Scientist: The target is an ACT domain-containing protein from Peptoclostridium: MERMLSLKVESGMETLLRVVGVLRRKEFDIKNLQMDFSQCGGSSLLITLNDSEKQGLKQAIKQMEKLVDVYEITEFKGEN

The starting binder is a nanobody, numbered sequentially along its chain: QVQLQESGGGLVQAGSSLRLACAATGSILSILEMGWYRQAPGKQRGMVAIIELFGDIDYADSVKGRFTISRDNAKNTVYLQMNSLKPEDTATYYCHAQVLIEVRGTITMYDYWGQGTQVTVSS

Predicted starting complex, target first:
Amino acid sequence: MERMLSLKVESGMETLLRVVGVLRRKEFDIKNLQMDFSQCGGSSLLITLNDSEKQGLKQAIKQMEKLVDVYEITEFKGEN
Amino acid sequence: QVQLQESGGGLVQAGSSLRLACAATGSILSILEMGWYRQAPGKQRGMVAIIELFGDIDYADSVKGRFTISRDNAKNTVYLQMNSLKPEDTATYYCHAQVLIEVRGTITMYDYWGQGTQVTVSS
């Protein structure tokens, strides 16, 4: 079972890189990342993580929620 | 579309130094991670040194203190300074990069590998 994060972000690239930085500093391995730009100033970011059993994701989410221009963080558990 | 070009390999005597370079070219939006792996005959490919987006560096234990990775962000290039080379360092060295590429309003992460450069250390 893969863990996935869906985020709404503004300011695009800088915010994307900060999100990636948080996940890597907490040693989460990113399997896949896709971000779609929006003409209305928000972007949709989907991240798939390799390690479905690694602990500490809730703390990573709380840290990402403190970033400027990050909102609506949703965690999913994908069925394979 | 994205290419990794390694250079700097060769045949040297034990105790010598070599400097490898790997340049990433193509339509790259950002590099999340870049570094070096090596594979000796009959062995699995293993990590040697990687440098991540914000500058965090990781080395294999067998090369700590002897190898130094560095990065030139303006050229999308990483370097591996290999000092005090040992015969055990003989391998094909592969550059690896995780990159972000933007196509038609979508940013996606991809992994790329170089074709490899041979480093041979004689006793």

Where do they meet?

Colleague: The nanobody's CDR1 and CDR2 loops face a target helix carrying Met13, Leu17 and Arg24, while CDR3 pairs with the strand around the target's Leu33 and Met35. These structures and all the binding changes are computed, not measured.

Scientist: The nanobody's Gln98, in CDR3, hydrogen-bonds to the target's Arg24. If I introduce Gln98 to Glu, does binding go down?

Colleague: Yes, it is predicted to drop, and no reliable docking emerges. Glutamate might seem to suit arginine, but the nanobody's Glu33 already pairs with it, so another acid may be surplus.

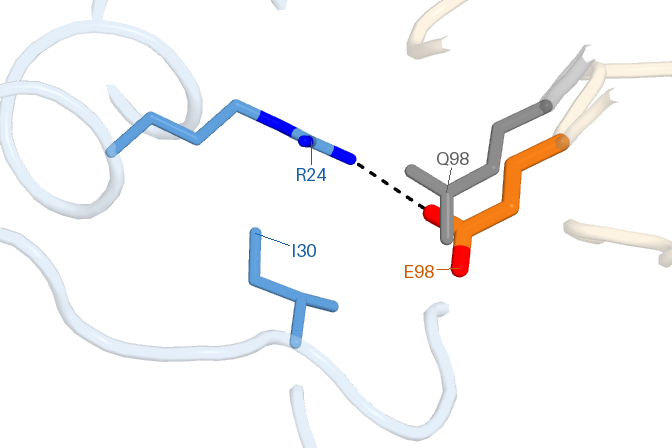
Gln98 to Glu by Arg24 and Ile30, with the old side chain gray, the new one orange and target residues blue. Throughout, dashed lines are the polar contacts of just the one model drawn; only those that persist from model to model count as bonds in the text.

Scientist: Ser30 in CDR1 grazes the target's Met13 and Leu17. Is Ser30 to Ile better, worse or the same as the parent, our best design so far?

Colleague: The same, by prediction. Isoleucine rests against Leu17, but the nanobody's Phe54 loses that contact, perhaps an even trade. The parent stays.

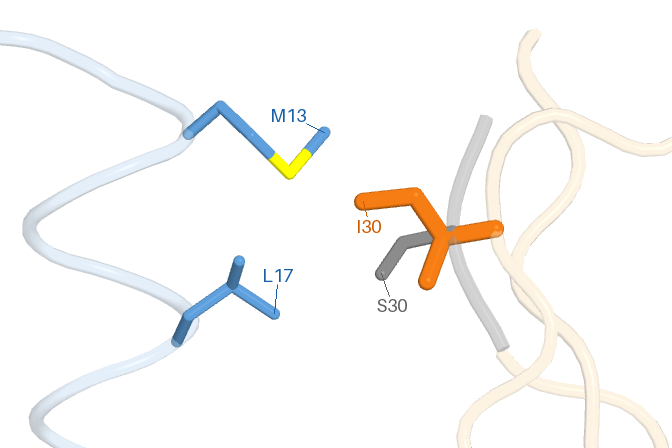
Ser30 to Ile, with the target's Met13 and Leu17.

Scientist: Ile107 in CDR3 nestles against the target's Leu16, Met35 and Phe37, and pairs backbones with Met35. Predict how Ile107 to Met affects complex formation.

Colleague: It is predicted to be disfavoured, with an uncertain placement. Branched isoleucine probably supports the strand pairing better than flexible methionine.

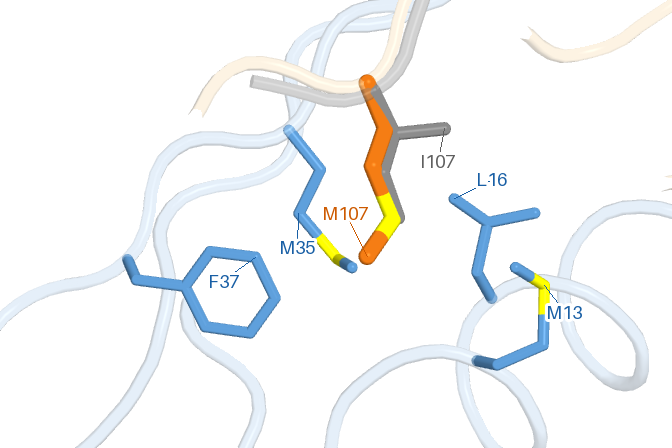
Ile107 to Met, with the target's Met13, Leu16, Met35 and Phe37.

Scientist: Glu52 in CDR2 only brushes the target's Arg24. Does Glu52 to Asp lower binding?

Colleague: No, predicted binding goes up, making this the parent. Aspartate still only brushes Arg24. The nanobody's Met109 gains contact with the target's Lys31, while its Phe54 loses Leu17. These shifts don't clearly explain the gain.

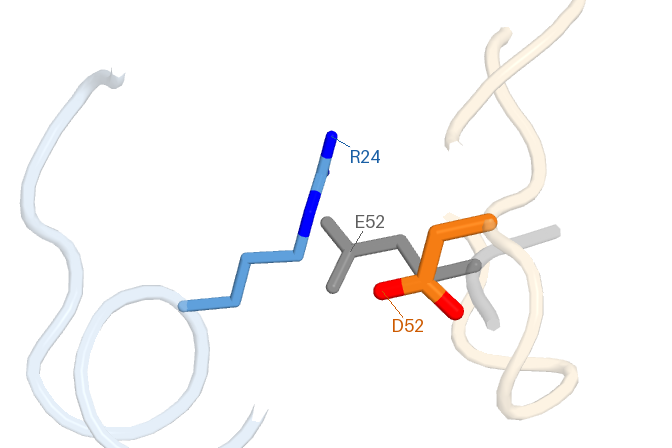
Glu52 to Asp, with the target's Arg24.

Scientist: Val99 in CDR3 has no lasting target contact. How does Val99 to Ala compare with the parent?

Colleague: About the same in the model, so it isn't kept. Alanine makes no steady contact either, suggesting this side chain contributes little.

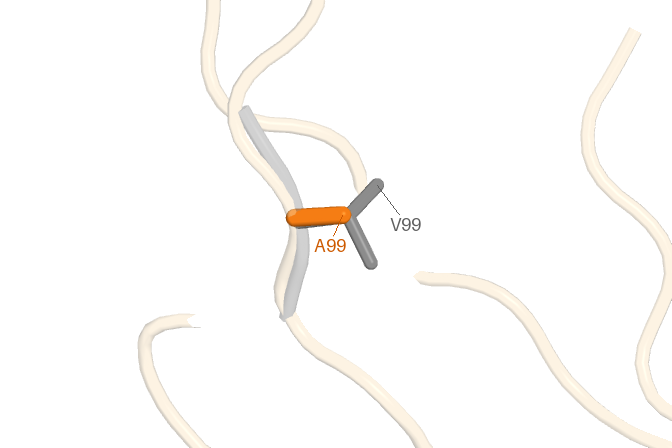
Val99 to Ala, with no target residue near enough to draw.

Scientist: Leu32 in CDR1 now lightly touches the target's Leu17 and Arg24. What does Leu32 to Trp do to complex formation?

Colleague: It is predicted to be strongly disfavoured, with no dependable arrangement. The large ring may not fit where leucine sits against the helix.

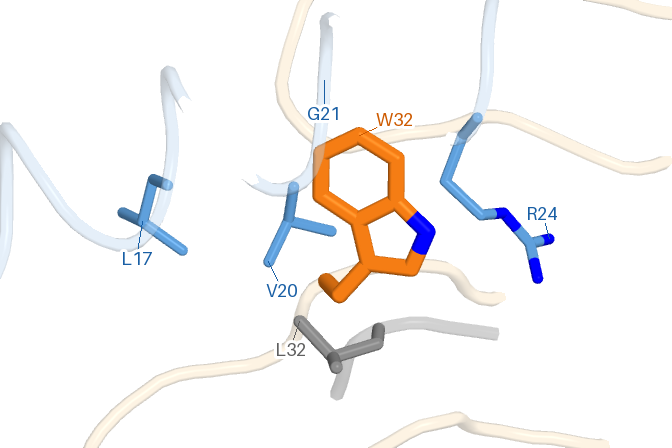
Leu32 to Trp, with the target's Leu17, Val20, Gly21 and Arg24.

Scientist: Thr106 in CDR3 lies against the target's Gln34 and hydrogen-bonds to Asp36. With Thr106 to Leu, does binding fall?

Colleague: No, it is expected to hold steady, and the parent stays. Leucine touches both residues without the hydrogen bond, so that bond seems dispensable.

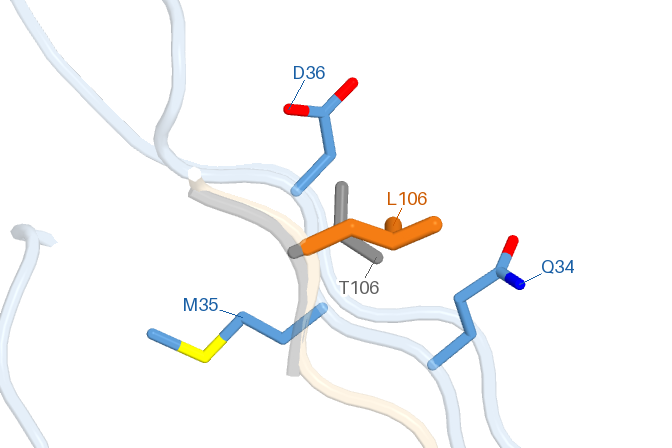
Thr106 to Leu, with the target's Gln34, Met35 and Asp36.

Scientist: Phe54 in CDR2 covers the target's Gly21. Is Phe54 to Ile better, worse or the same?

Colleague: Worse, by prediction. Isoleucine keeps no steady contact. Glycine leaves a flat patch on the helix, which a ring probably covers better.

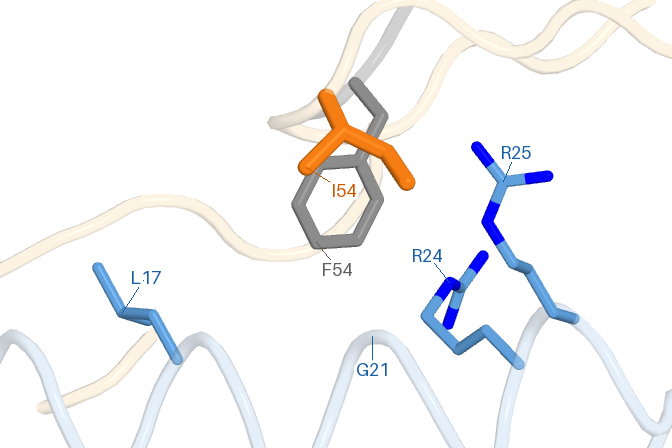
Phe54 to Ile, with the target's Leu17, Gly21, Arg24 and Arg25.

Scientist: The nanobody's Asp52 sits at the edge of the target's Arg24. Predict the effect of Asp52 to Lys.

Colleague: Complex formation is predicted to be strongly disfavoured, and the docking becomes unreliable. A positive charge beside arginine is a likely source of repulsion.

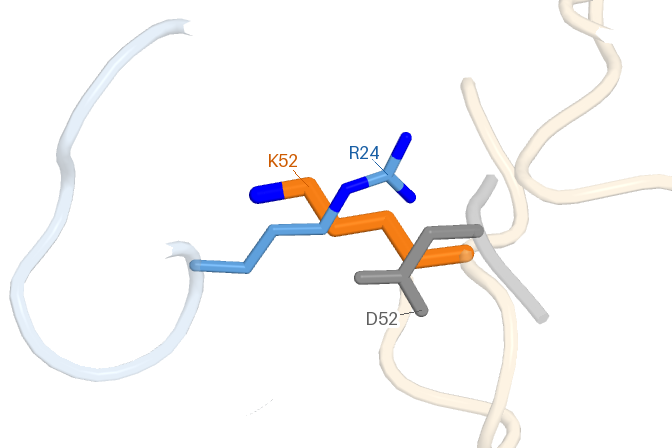
Asp52 to Lys, with the target's Arg24.

Scientist: In this parent, Ile107 still contacts the target's Leu16, Met35 and Phe37. If I introduce Ile107 to Met here, does binding go down?

Colleague: Yes, predicted binding drops sharply, again without a trustworthy placement. Being hydrophobic is apparently not enough here.

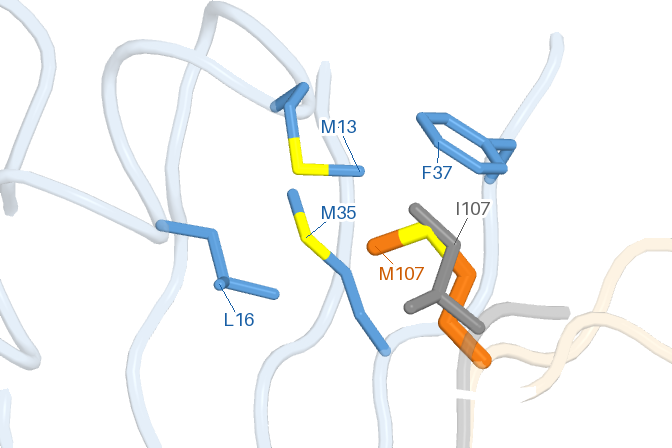
Ile107 to Met in the Asp52 parent, with the target's Met13, Leu16, Met35 and Phe37.

Scientist: Leu29 in CDR1 leans on the target's Met13. How does the Leu29 to Tyr variant compare?

Colleague: Far worse in the model. Tyrosine keeps that contact, and the nanobody's Asp52 gains a salt bridge to Arg24, but its Leu100 loses Met13. The bulkier ring may crowd its neighbour out.

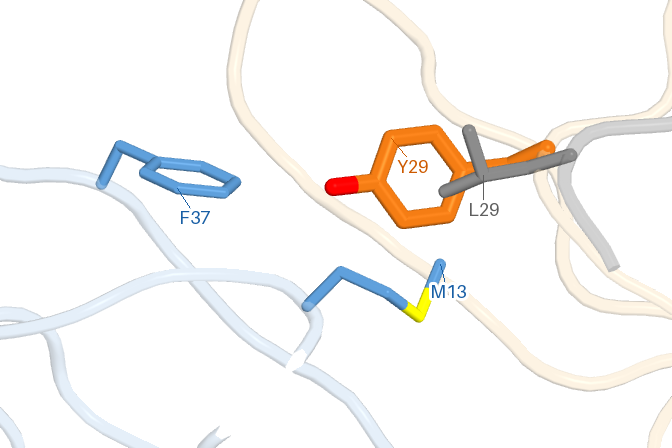
Leu29 to Tyr, with the target's Met13 and Phe37.

Scientist: Glu33 in CDR1 forms a salt bridge with the target's Arg24. What does Glu33 to Leu do to complex formation?

Colleague: It is predicted to be favoured, and this becomes the parent. Leucine only skims Arg24, and the nanobody's Asp52 takes over the bridge. Its Gln98 switches from Arg24 to the backbone of the target's Ile30. Removing a competing acid may allow a better arrangement of partners.

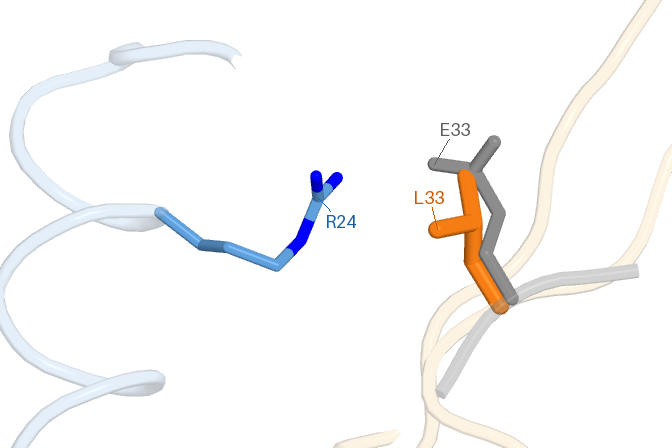
Glu33 to Leu, with the target's Arg24.

Scientist: Met109 in CDR3 spans the target's Ile30 through Leu33 and pairs backbones with the latter. Does Met109 to Val reduce binding?

Colleague: Yes, steeply, according to the prediction, and no convincing complex forms. Valine is probably too short to cover that stretch.

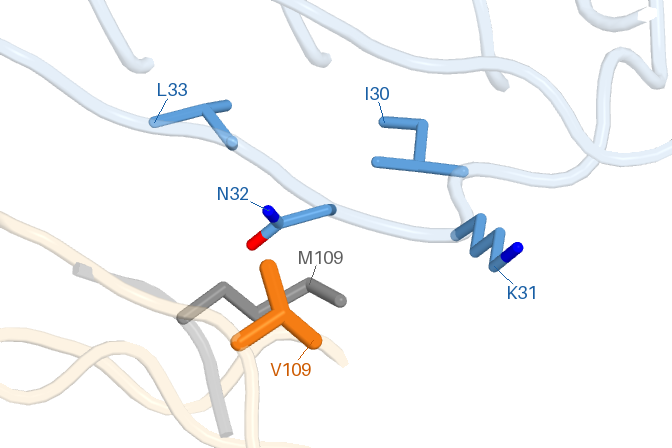
Met109 to Val, with the target's Ile30, Lys31, Asn32 and Leu33.

Scientist: The nanobody's Thr106 still meets the target's Gln34 and Asp36. Is Thr106 to Asn better, worse or the same?

Colleague: Predicted to be the same, so threonine stays. Asparagine touches Asp36 and hydrogen-bonds to the target's Phe37 backbone, while the nanobody's Gly105 loses its bond there. One bond may offset the other.

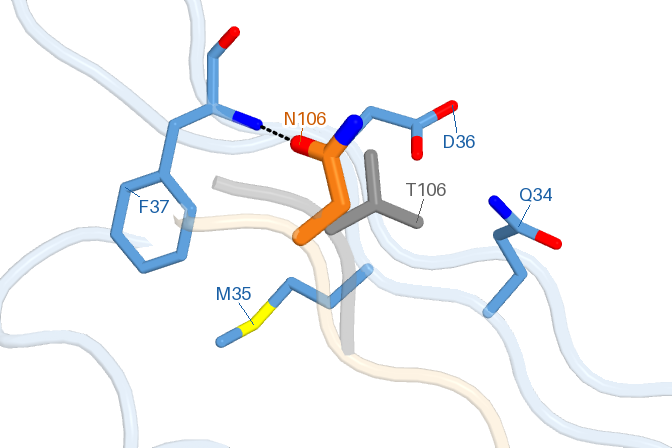
Thr106 to Asn, with the target's Gln34, Met35, Asp36 and Phe37.

Scientist: The nanobody's Phe54 still lies over the target's Gly21. Predict the outcome of Phe54 to Ser.

Colleague: Complex formation is predicted to be disfavoured. Like isoleucine, serine makes no lasting contact, which again points to the ring's broad surface.

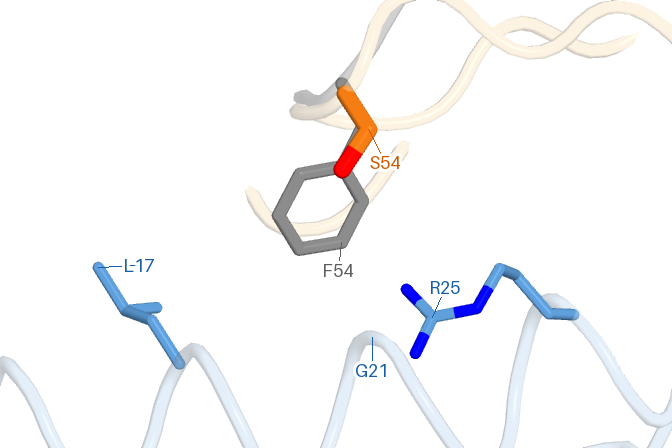
Phe54 to Ser, with the target's Leu17, Gly21 and Arg25.

Scientist: The nanobody's Leu33 just skims the target's Arg24. If I change Leu33 to Val, does binding go down?

Colleague: No, it is predicted to hold steady, so leucine stays. Valine skims Arg24 too, suggesting that losing the acid matters more than the replacement's exact shape.

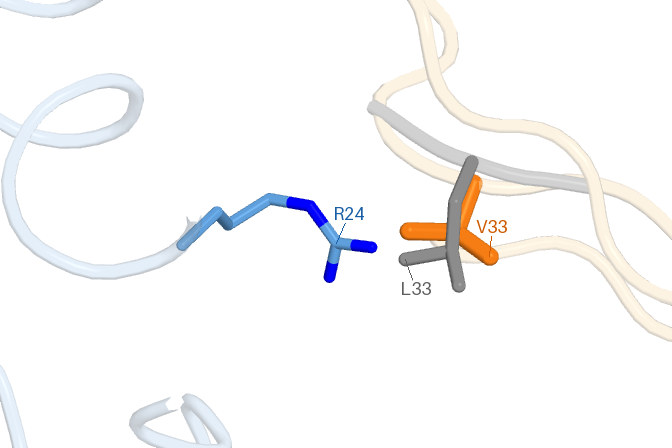
Leu33 to Val, with the target's Arg24.

Scientist: The nanobody's Leu32 makes only faint contact with the target's Leu17. How does Leu32 to Met compare with the parent?

Colleague: Far worse by prediction, although methionine settles against the target's Val20. The contacts don't explain this. Taken with tryptophan, it suggests leucine's particular shape matters.

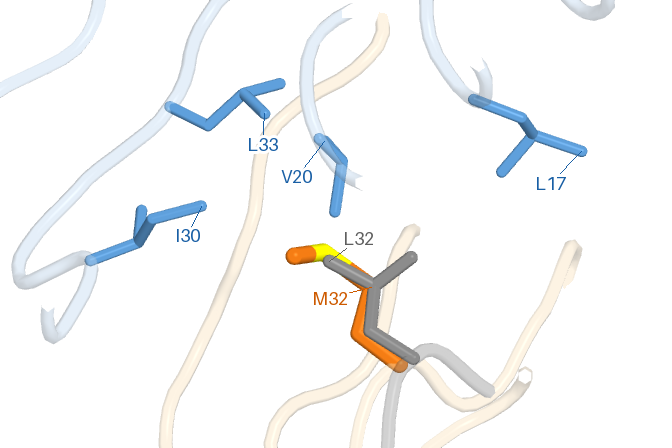
Leu32 to Met, with the target's Leu17, Val20, Ile30 and Leu33.

Scientist: Asp56 in CDR2 has no steady target contact. What does Asp56 to Tyr do to complex formation?

Colleague: It is predicted to be favoured, and the edit is kept. Tyrosine lies against the target's Glu27, and the nanobody's Phe54 regains Leu17. The ring probably extends the interface while removing a negative charge near that glutamate.

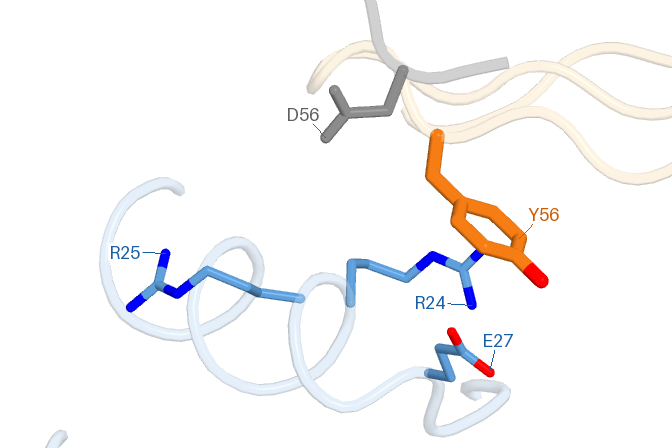
Asp56 to Tyr, with the target's Arg24, Arg25 and Glu27.

Scientist: Which design is best overall?

Colleague: That one, combining Glu52 to Asp, Glu33 to Leu and Asp56 to Tyr. It is predicted to bind far better than the start, with a confidently modelled interface: QVQLQESGGGLVQAGSSLRLACAATGSILSILLMGWYRQAPGKQRGMVAIIDLFGYIDYADSVKGRFTISRDNAKNTVYLQMNSLKPEDTATYYCHAQVLIEVRGTITMYDYWGQGTQVTVSS

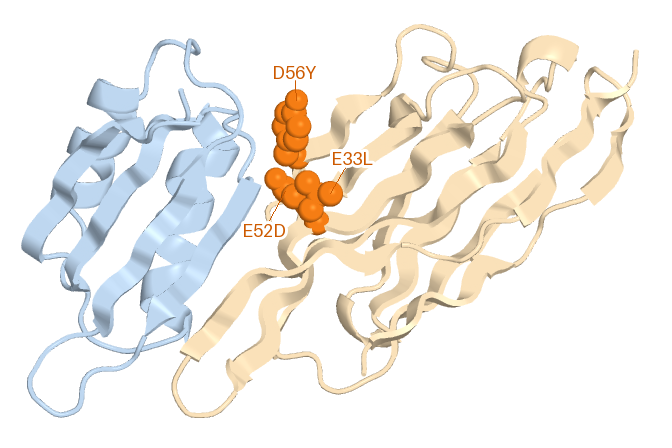
The final complex, target pale blue and nanobody pale orange, with side chains that differ from the start as orange spheres.

Scientist: So what does this target want from a binder?

Colleague: The predictions favour a CDR3 paired with the backbone of the target's Leu33, Met35 and Phe37. Branched Ile107 and long Met109 supply the hydrophobic contacts there, while nanobody positions 99 and 106 tolerate the changes tried.

Along the helix, they favour the nanobody's Leu29 and Leu100 on Met13, Leu32 on Val20, Leu53 on Leu17 and the Phe54 ring over Gly21. The target's Arg24 seems best served by Asp52, with leucine or valine at nanobody position 33 and neutral Gln98 bonding to the target's Ile30 backbone. Tyr56 extends the contact to the target's Glu27.

In the nanobody, they argue against lysine at 52, crowding acids around the target's arginine, large rings at 29 or 32, methionine at 32 or 107, shortening 109, and giving up the ring at 54.